The target is a DUF465 domain-containing protein from Chloroflexota, possibly one domain of a longer chain.

Target sequence: MPEPESGQLALVQRYQELVEAYEALDSQIDELVSDCRDRAEQMSDADLKSYRKLARKRSELLNDMRLLEQQLNLTGDDAPGAN

The site combines one face of the target's first long helix (Gln8 to Asp26), the end of its second helix (Met65 to Leu72) and the loop that follows, around Asn73 to Asp78. It is mixed ground: acidic at Glu20, Glu23 and Glu69, greasy at Leu9, Val12 and Leu74, and polar at Gln13, Gln16 and the loop backbone. The binder is an 86-residue minibinder that meets it with its second and third helices.

Starting binder sequence: MSEVEEKLEAAVKKMAKLAQLSKSEEKAERVLRFMRRFFRLLKKAGVEVEVDKNGDVRVRMKKNANVKRVRKIIETMELLLELLAQ

Structures and binding effects here are all computed, not observed in any experiment.

The first mutant combines Arg30→Lys + Arg36→Lys + Ala45→Tyr + Leu80→Ile. In the starting binder, Arg30 forms a salt bridge with the target's Glu20 and Leu80 packs on Gln16, while Arg36 and Ala45 have no steady partner. Association with the target is predicted to be favored over the start, so all four swaps enter the working design. Lys30 still lies against Glu20, Lys36 pairs with Glu23, Tyr45 packs on Thr75 and hydrogen-bonds to the backbone of Gly76, and Ile80 reaches Val12 and Tyr15. The added contacts probably help, though the swaps cannot be ranked.

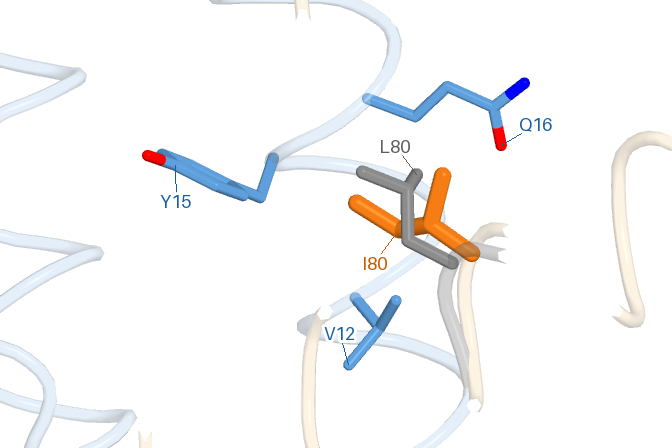
Leu80→Ile beside the target's Val12, Tyr15 and Gln16, with the old side chain in gray, the new one in orange and target residues in blue. Throughout, dashed lines are the polar contacts of just the one model drawn; a bond that most other predictions lack is treated as absent in the text.

Next come Arg37→Ser + Ile73→Val + Glu78→Asp + Leu83→Val. Arg37 packs on the target's Val19 and Met65 and forms a salt bridge with Glu69, despite the like charge of Arg66 nearby. Ile73 packs on Leu74, Leu83 on Leu9 and Gln13, and Glu78 only grazes Met1. The mutant's predicted affinity decreases greatly, and the working design stands. The model finds no reliable placement, so new contacts cannot be read. Short, uncharged Ser37 cannot replace the salt bridge, which may be part of the loss.

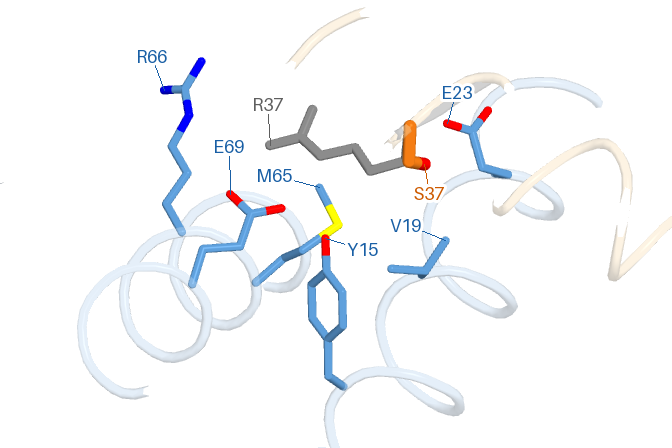
Arg37→Ser near the target's Val19, Met65, Arg66 and Glu69, with the mutant laid onto the earlier pose.

The third mutant carries Arg69→Gln + Lys72→Ile + Thr76→Leu + Glu82→Ala. Arg69 packs along the target's Asn73, Leu74 and Thr75 and hydrogen-bonds to the backbone of Asn73 and Thr75; Lys72 lies on Asn73, Thr76 on Leu74, and Glu82 skims Met1. Relative to the working design, predicted binding deteriorates severely, and nothing is kept. The pose is again unreliable. One plausible factor is greasy Ile72 facing polar Asn73.

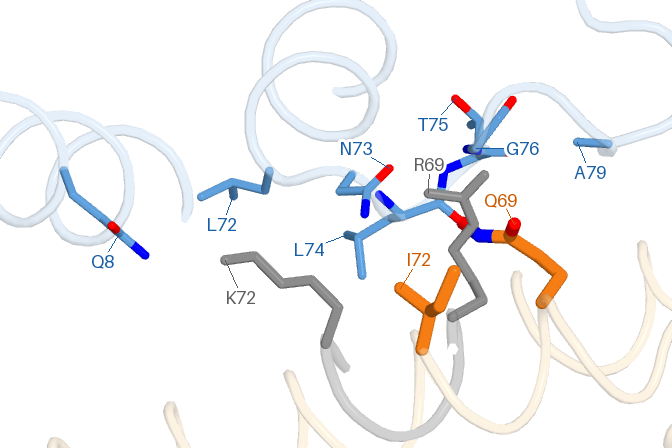
Arg69→Gln and Lys72→Ile at the target's loop, including Asn73, Leu74 and Thr75.

Lys30→Arg + Tyr45→Thr + Arg69→Ser + Lys72→Phe follows. Here Lys30 packs on the target's Glu20, Tyr45 on Thr75 with its hydrogen bond to the Gly76 backbone, and Arg69 and Lys72 hold the loop as before. Edited this way, the binder is expected to bind far less strongly, and the working design is unchanged. No dependable arrangement emerges. Thr45 and Ser69 are both much smaller than the side chains they replace, and probably cover the loop less well.

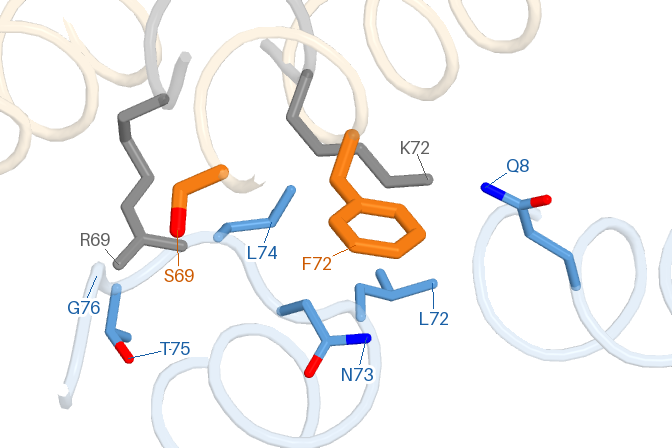
Arg69→Ser and Lys72→Phe beside the target's Asn73, Leu74, Thr75 and Gly76.

Another mutant joins Arg33→Tyr + Arg37→Ile + Phe38→Ile + Arg69→Ser. Arg33 packs on the target's Glu20, Glu23 and Ala24, and Phe38 on Tyr15; Arg37 and Arg69 keep the roles already described. Its association is predicted to be strongly disfavored relative to the working design, which stays in place. The new contacts are too uncertain to interpret. Three positive charges vanish opposite a site rich in glutamate, a likely contributor.

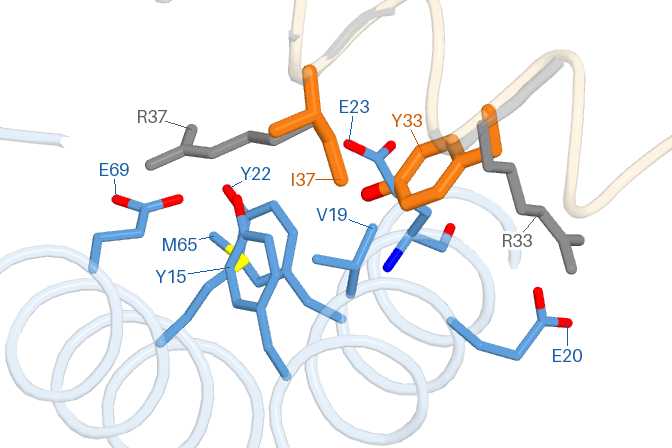
Arg33→Tyr and Arg37→Ile near the target's Glu20, Glu23, Met65 and Glu69, with the mutant laid onto the earlier pose.

Glu82→Phe is tested alone. Glu82 makes only fleeting contact with the target's Met1. The predicted affinity is maintained, and the swap is not adopted. Phe82 finds no steady partner, although Leu79 now also packs on Gln8. A position with so little contact probably has little to lose.

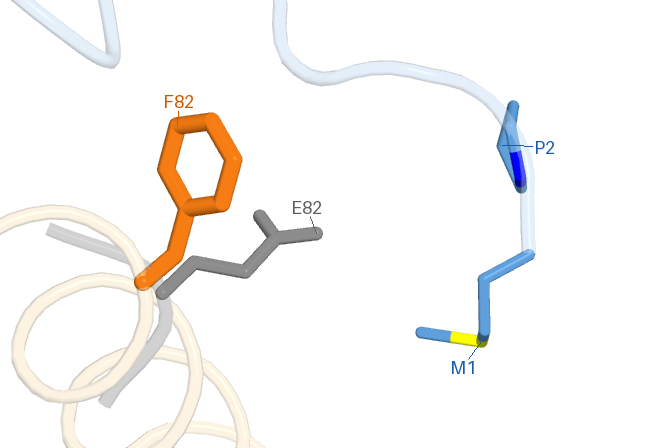
Glu82→Phe near the target's Met1 and Pro2.

Then come Arg69→Leu + Glu75→Arg + Thr76→Met + Ile80→Val. Arg69 grips the loop, Glu75 has no steady contact, Thr76 packs on the target's Leu74, and Ile80 on Val12 and Tyr15. Predicted binding deteriorates relative to the working design, which is retained. The binder adopts a different pose: Leu69 merely brushes Tyr15, Arg75 hydrogen-bonds to the backbone of Asn73 and Leu74, Met76 packs on Tyr15 and Leu74, and Val80 on Leu9 and Val12. Leu69 cannot form side-chain hydrogen bonds, and Arg75 apparently compensates only in part.

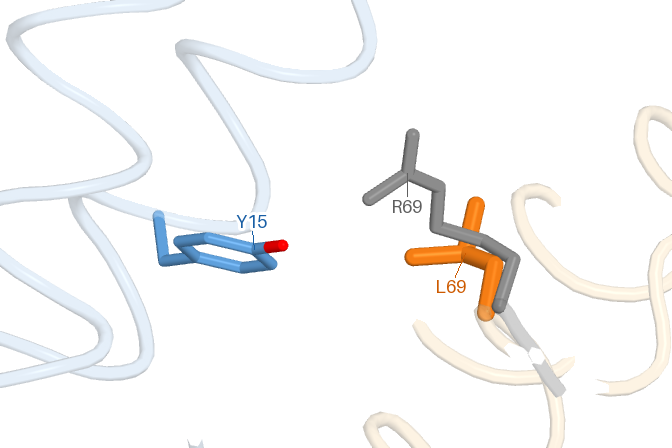
Arg69→Leu near the target's Tyr15, with the old binder laid onto the new pose.

Lys30→His + Arg37→Tyr + Tyr45→Phe + Lys72→Pro alters four contact residues: Lys30 at the target's Glu20, Arg37 at Val19, Met65 and Glu69, Tyr45 at Thr75 and Gly76, and Lys72 at Asn73. A binder edited this way is predicted to bind much less strongly, so the working design remains. Its placement cannot be trusted. Proline generally disrupts the interior of a helix, so Pro72 may harm the binder's own fold, though the other swaps may matter too.

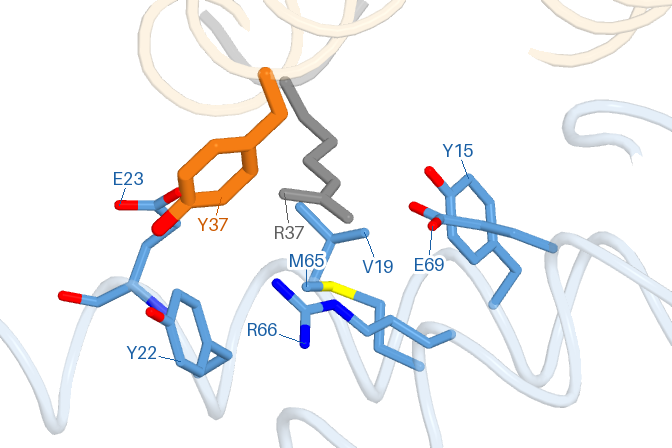
Arg37→Tyr near the target's Val19, Met65, Arg66 and Glu69, with the mutant laid onto the earlier pose.

The next set is Arg33→Glu + Lys36→Glu + Arg37→His + Leu79→Ile. Arg33 and Lys36 both lie against the target's Glu23, Lys36 through a salt bridge; Arg37 pairs with Glu69, and Leu79 packs on Pro4 and Val12. Association is predicted to be heavily disfavored relative to the working design, and no swap is kept. The model cannot settle the contacts. Two new glutamates facing an acidic patch should repel it, a likely part of the problem.

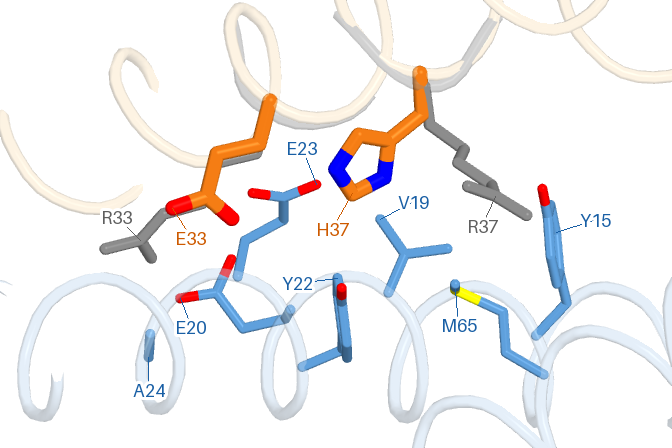
Arg33→Glu and Arg37→His near the target's Glu20, Glu23 and Met65, with the mutant laid onto the earlier pose.

Phe34→His is a single swap. Phe34 packs on the target's Gln16 and Val19. The mutant's predicted affinity increases, and His34 joins the working design. Its side chain hydrogen-bonds to the backbone of Gln16 while packing on Gln16, Val19 and Glu20. Nearby, Ile80 and Leu84 gain contact with Gln16. Here the credit belongs to one edit: a polar aromatic ring seems to suit this mixed surface better than a purely greasy one.

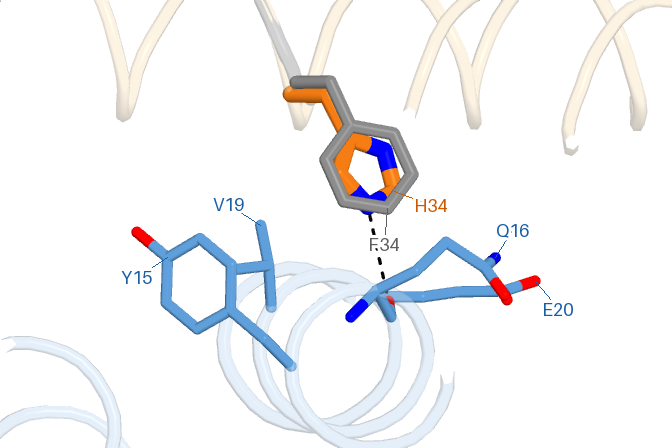
Phe34→His among the target's Gln16, Val19 and Glu20.

Arg33→His + Arg40→Met + Leu41→Arg + Leu83→Lys comes next. Arg33 packs on the target's Glu23 and Ala24, Leu41 on Glu69 and Leu74, and Leu83 on Val12 and Gln13; Arg40 has no steady contact. Relative to the working design, predicted binding deteriorates sharply, and the set is dropped. No contacts can be assigned with confidence. Arg41 would set a charge against greasy Leu74, one possible cause among several.

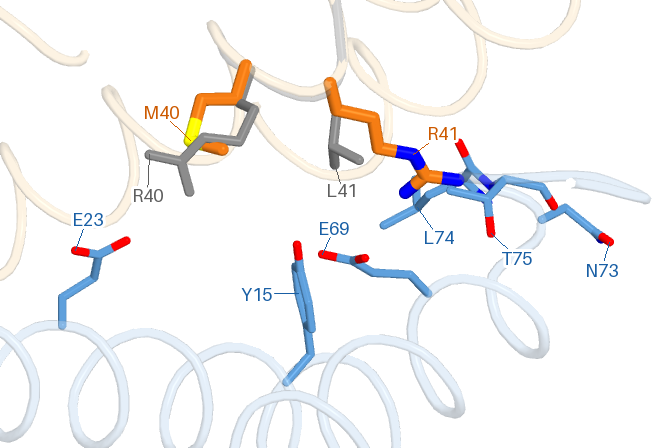
Leu41→Arg and Arg40→Met near the target's Glu69 and Leu74, with the mutant laid onto the earlier pose.

Lys30→Arg + His34→Gln + Arg69→Leu + Leu83→Ser changes Lys30, now in a salt bridge with the target's Glu20, along with His34 at Gln16, Arg69 at the loop and Leu83 at Val12 and Gln13. So edited, the binder is predicted to bind less strongly, and the working design holds. Arg30 still packs on Glu20 but without the salt bridge, Gln34 keeps the hydrogen bond to the Gln16 backbone, and Ser83 hydrogen-bonds to Gln16. Leu69 packs on Leu74 and Thr75 but loses both backbone hydrogen bonds, a plausible share of the cost.

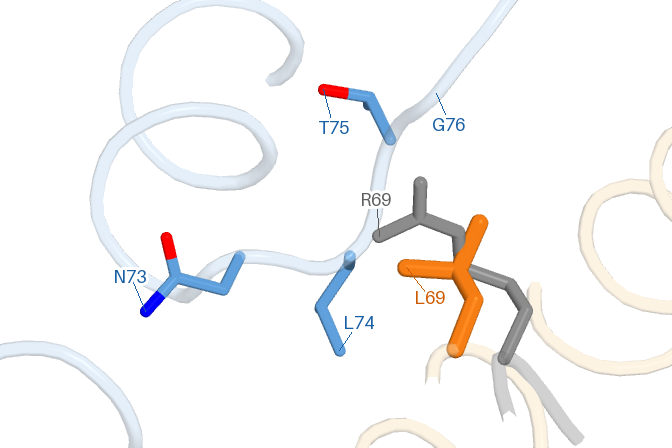
Arg69→Leu beside the target's Asn73, Leu74 and Thr75.

Arg33→Asn + Lys44→Arg + Arg69→Asn + Ile73→Lys also touches Lys44, which forms a salt bridge with the target's Asp78, and Ile73, which packs on Leu74. Association is predicted to be on par with the working design, and the swaps are not carried forward. The pose shifts. Asn33 hydrogen-bonds to Glu20, Lys73 packs on Leu74 and Thr75, and His34 turns to Glu20, but Arg44 and Asn69 hardly make contact. Gains and losses may simply offset each other.

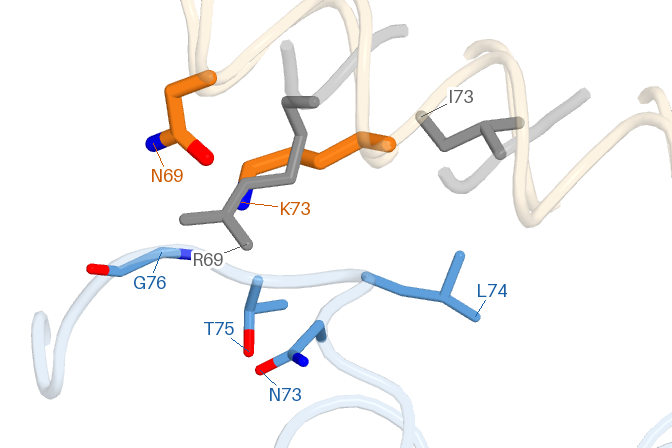
Arg69→Asn and Ile73→Lys beside the target's Asn73, Leu74, Thr75 and Gly76.

With Arg33→Tyr + Arg37→Ala + Ile80→Met + Leu83→Tyr, the old residues touch the target's Glu23 and Ala24 (Arg33), Val19, Met65 and Glu69 (Arg37), Val12 and Gln16 (Ile80), and Val12 and Gln13 (Leu83). Predicted affinity decreases greatly, leaving the working design as it was. The pose is not reliable enough to describe. Losing two positive charges near glutamates probably contributes.

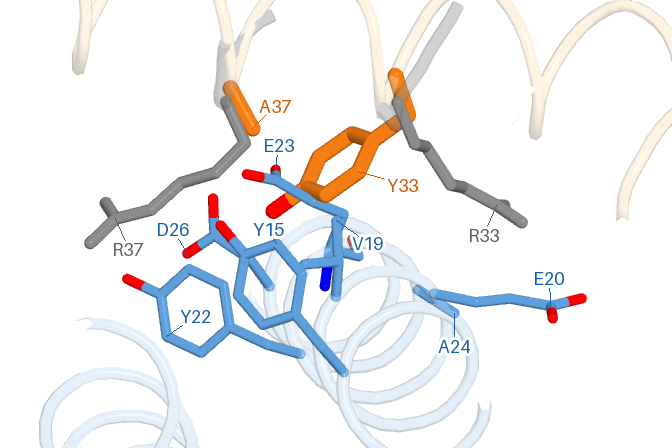
Arg37→Ala and Arg33→Tyr near the target's Val19, Glu20, Glu23 and Ala24, with the mutant laid onto the earlier pose.

Leu42→Phe + Ile74→Val + Thr76→Val + Leu83→Arg follows. Leu42 and Ile74 have no steady target contact, Thr76 packs on the target's Leu74, and Leu83 on Val12 and Gln13. Relative to the working design, predicted binding improves, and all four swaps are adopted. Val76 still packs on Leu74, while Arg83 packs on Gln13 and hydrogen-bonds to Gln16. His34 now hydrogen-bonds to Glu20, though Lys30 loses its salt bridge there. Arg83's polar match to the two glutamines may help, but the set does not isolate it.

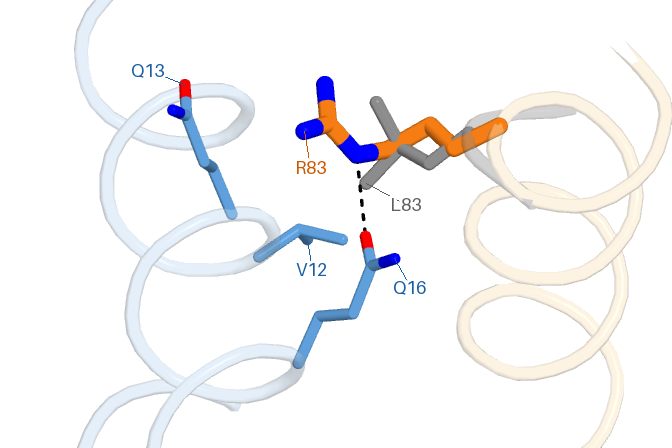
Leu83→Arg beside the target's Val12, Gln13 and Gln16.

Lys72→Arg is tried alone; Lys72 packs on the target's Asn73. With this edit the binder is predicted to bind just as strongly, and Lys72 stays. Arg72 keeps that packing and adds hydrogen bonds to Gln8 and to the backbone of the target's Leu72, while Tyr45 loses one to Asp78. The new bonds may be offset by that loss.

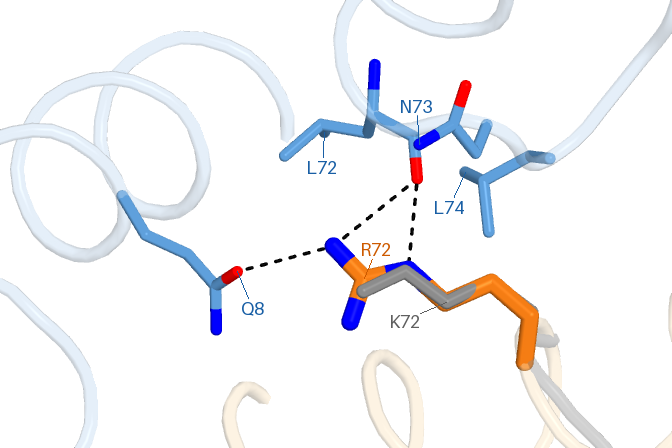
Lys72→Arg near the target's Gln8, Leu72 and Asn73.

Arg33→Trp + Lys36→Asn + Arg69→Leu + Val76→Leu replaces Arg33 and Lys36 at the target's Glu23, Arg69 at the loop backbone and Val76 at Leu74. Association is predicted to be far less favorable than for the working design, which is kept. No firm contacts can be read. Three positive charges disappear, two of them facing Glu23, which probably matters.

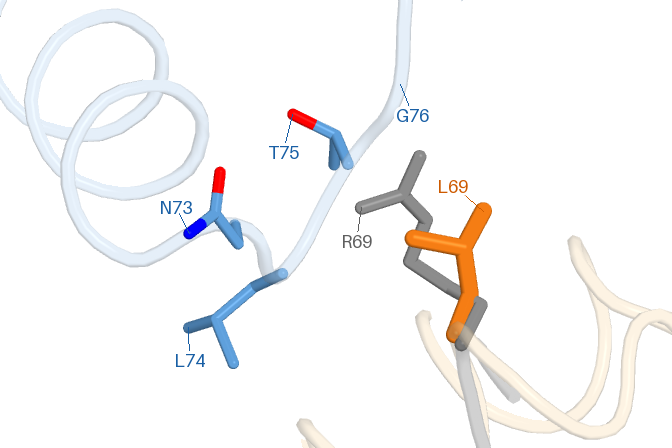
Arg69→Leu near the target's Asn73, Leu74, Thr75 and Gly76, with the mutant laid onto the earlier pose.

The best design is therefore the one completed by the Leu83→Arg set, and it is predicted to bind far better than the start.

Final binder sequence: MSEVEEKLEAAVKKMAKLAQLSKSEEKAEKVLRHMKRFFRLFKKYGVEVEVDKNGDVRVRMKKNANVKRVRKIVEVMELILERLAQ

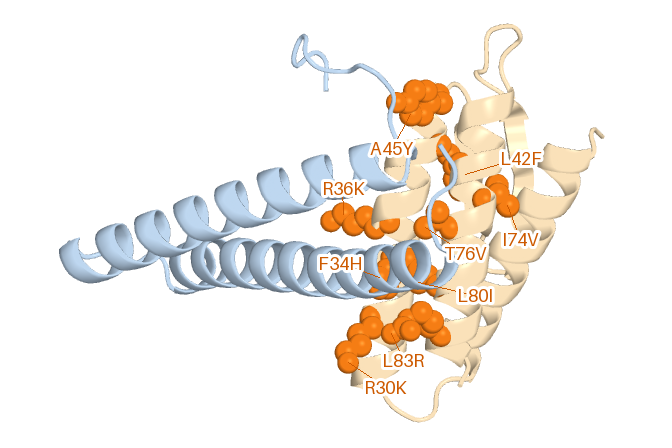
The whole final complex, with the target in pale blue, the binder in pale orange and the side chains that differ from the start as orange spheres.

Overall, the predictions favor a binder that answers the target's acidic helix faces with positive charge. Lys30, Arg33, Lys36 and Arg37 line Glu20, Glu23 and Glu69. Every set that replaces Arg37 fares far worse, though never in isolation; Arg33 is less strict, since Asn is tolerated within one set. Glutamate at 33 and 36 is best avoided.

At the loop, the predictions favor long side chains that can hydrogen-bond: Arg69 to the backbone of Asn73 and Thr75, and Tyr45 to that of Gly76. No replacement of Arg69 improves the design, although Asn holds level in company. Position 72 accepts Lys or Arg, while Ile, Phe and Pro appear only in failing sets.

Greasy side chains suit Leu74 (Leu41, Ile73, Val76) and the Val12 and Tyr15 area (Leu79, Ile80), although Lys73 is tolerated in one set. Near Gln16, position 34 favors His over Phe, the clearest single lesson. Arg83 looks promising beside Gln13 and Gln16, but its benefit is not separated from its companions, and Lys there belongs to a failing set. Position 82, at the edge, matters little when changed to Phe alone.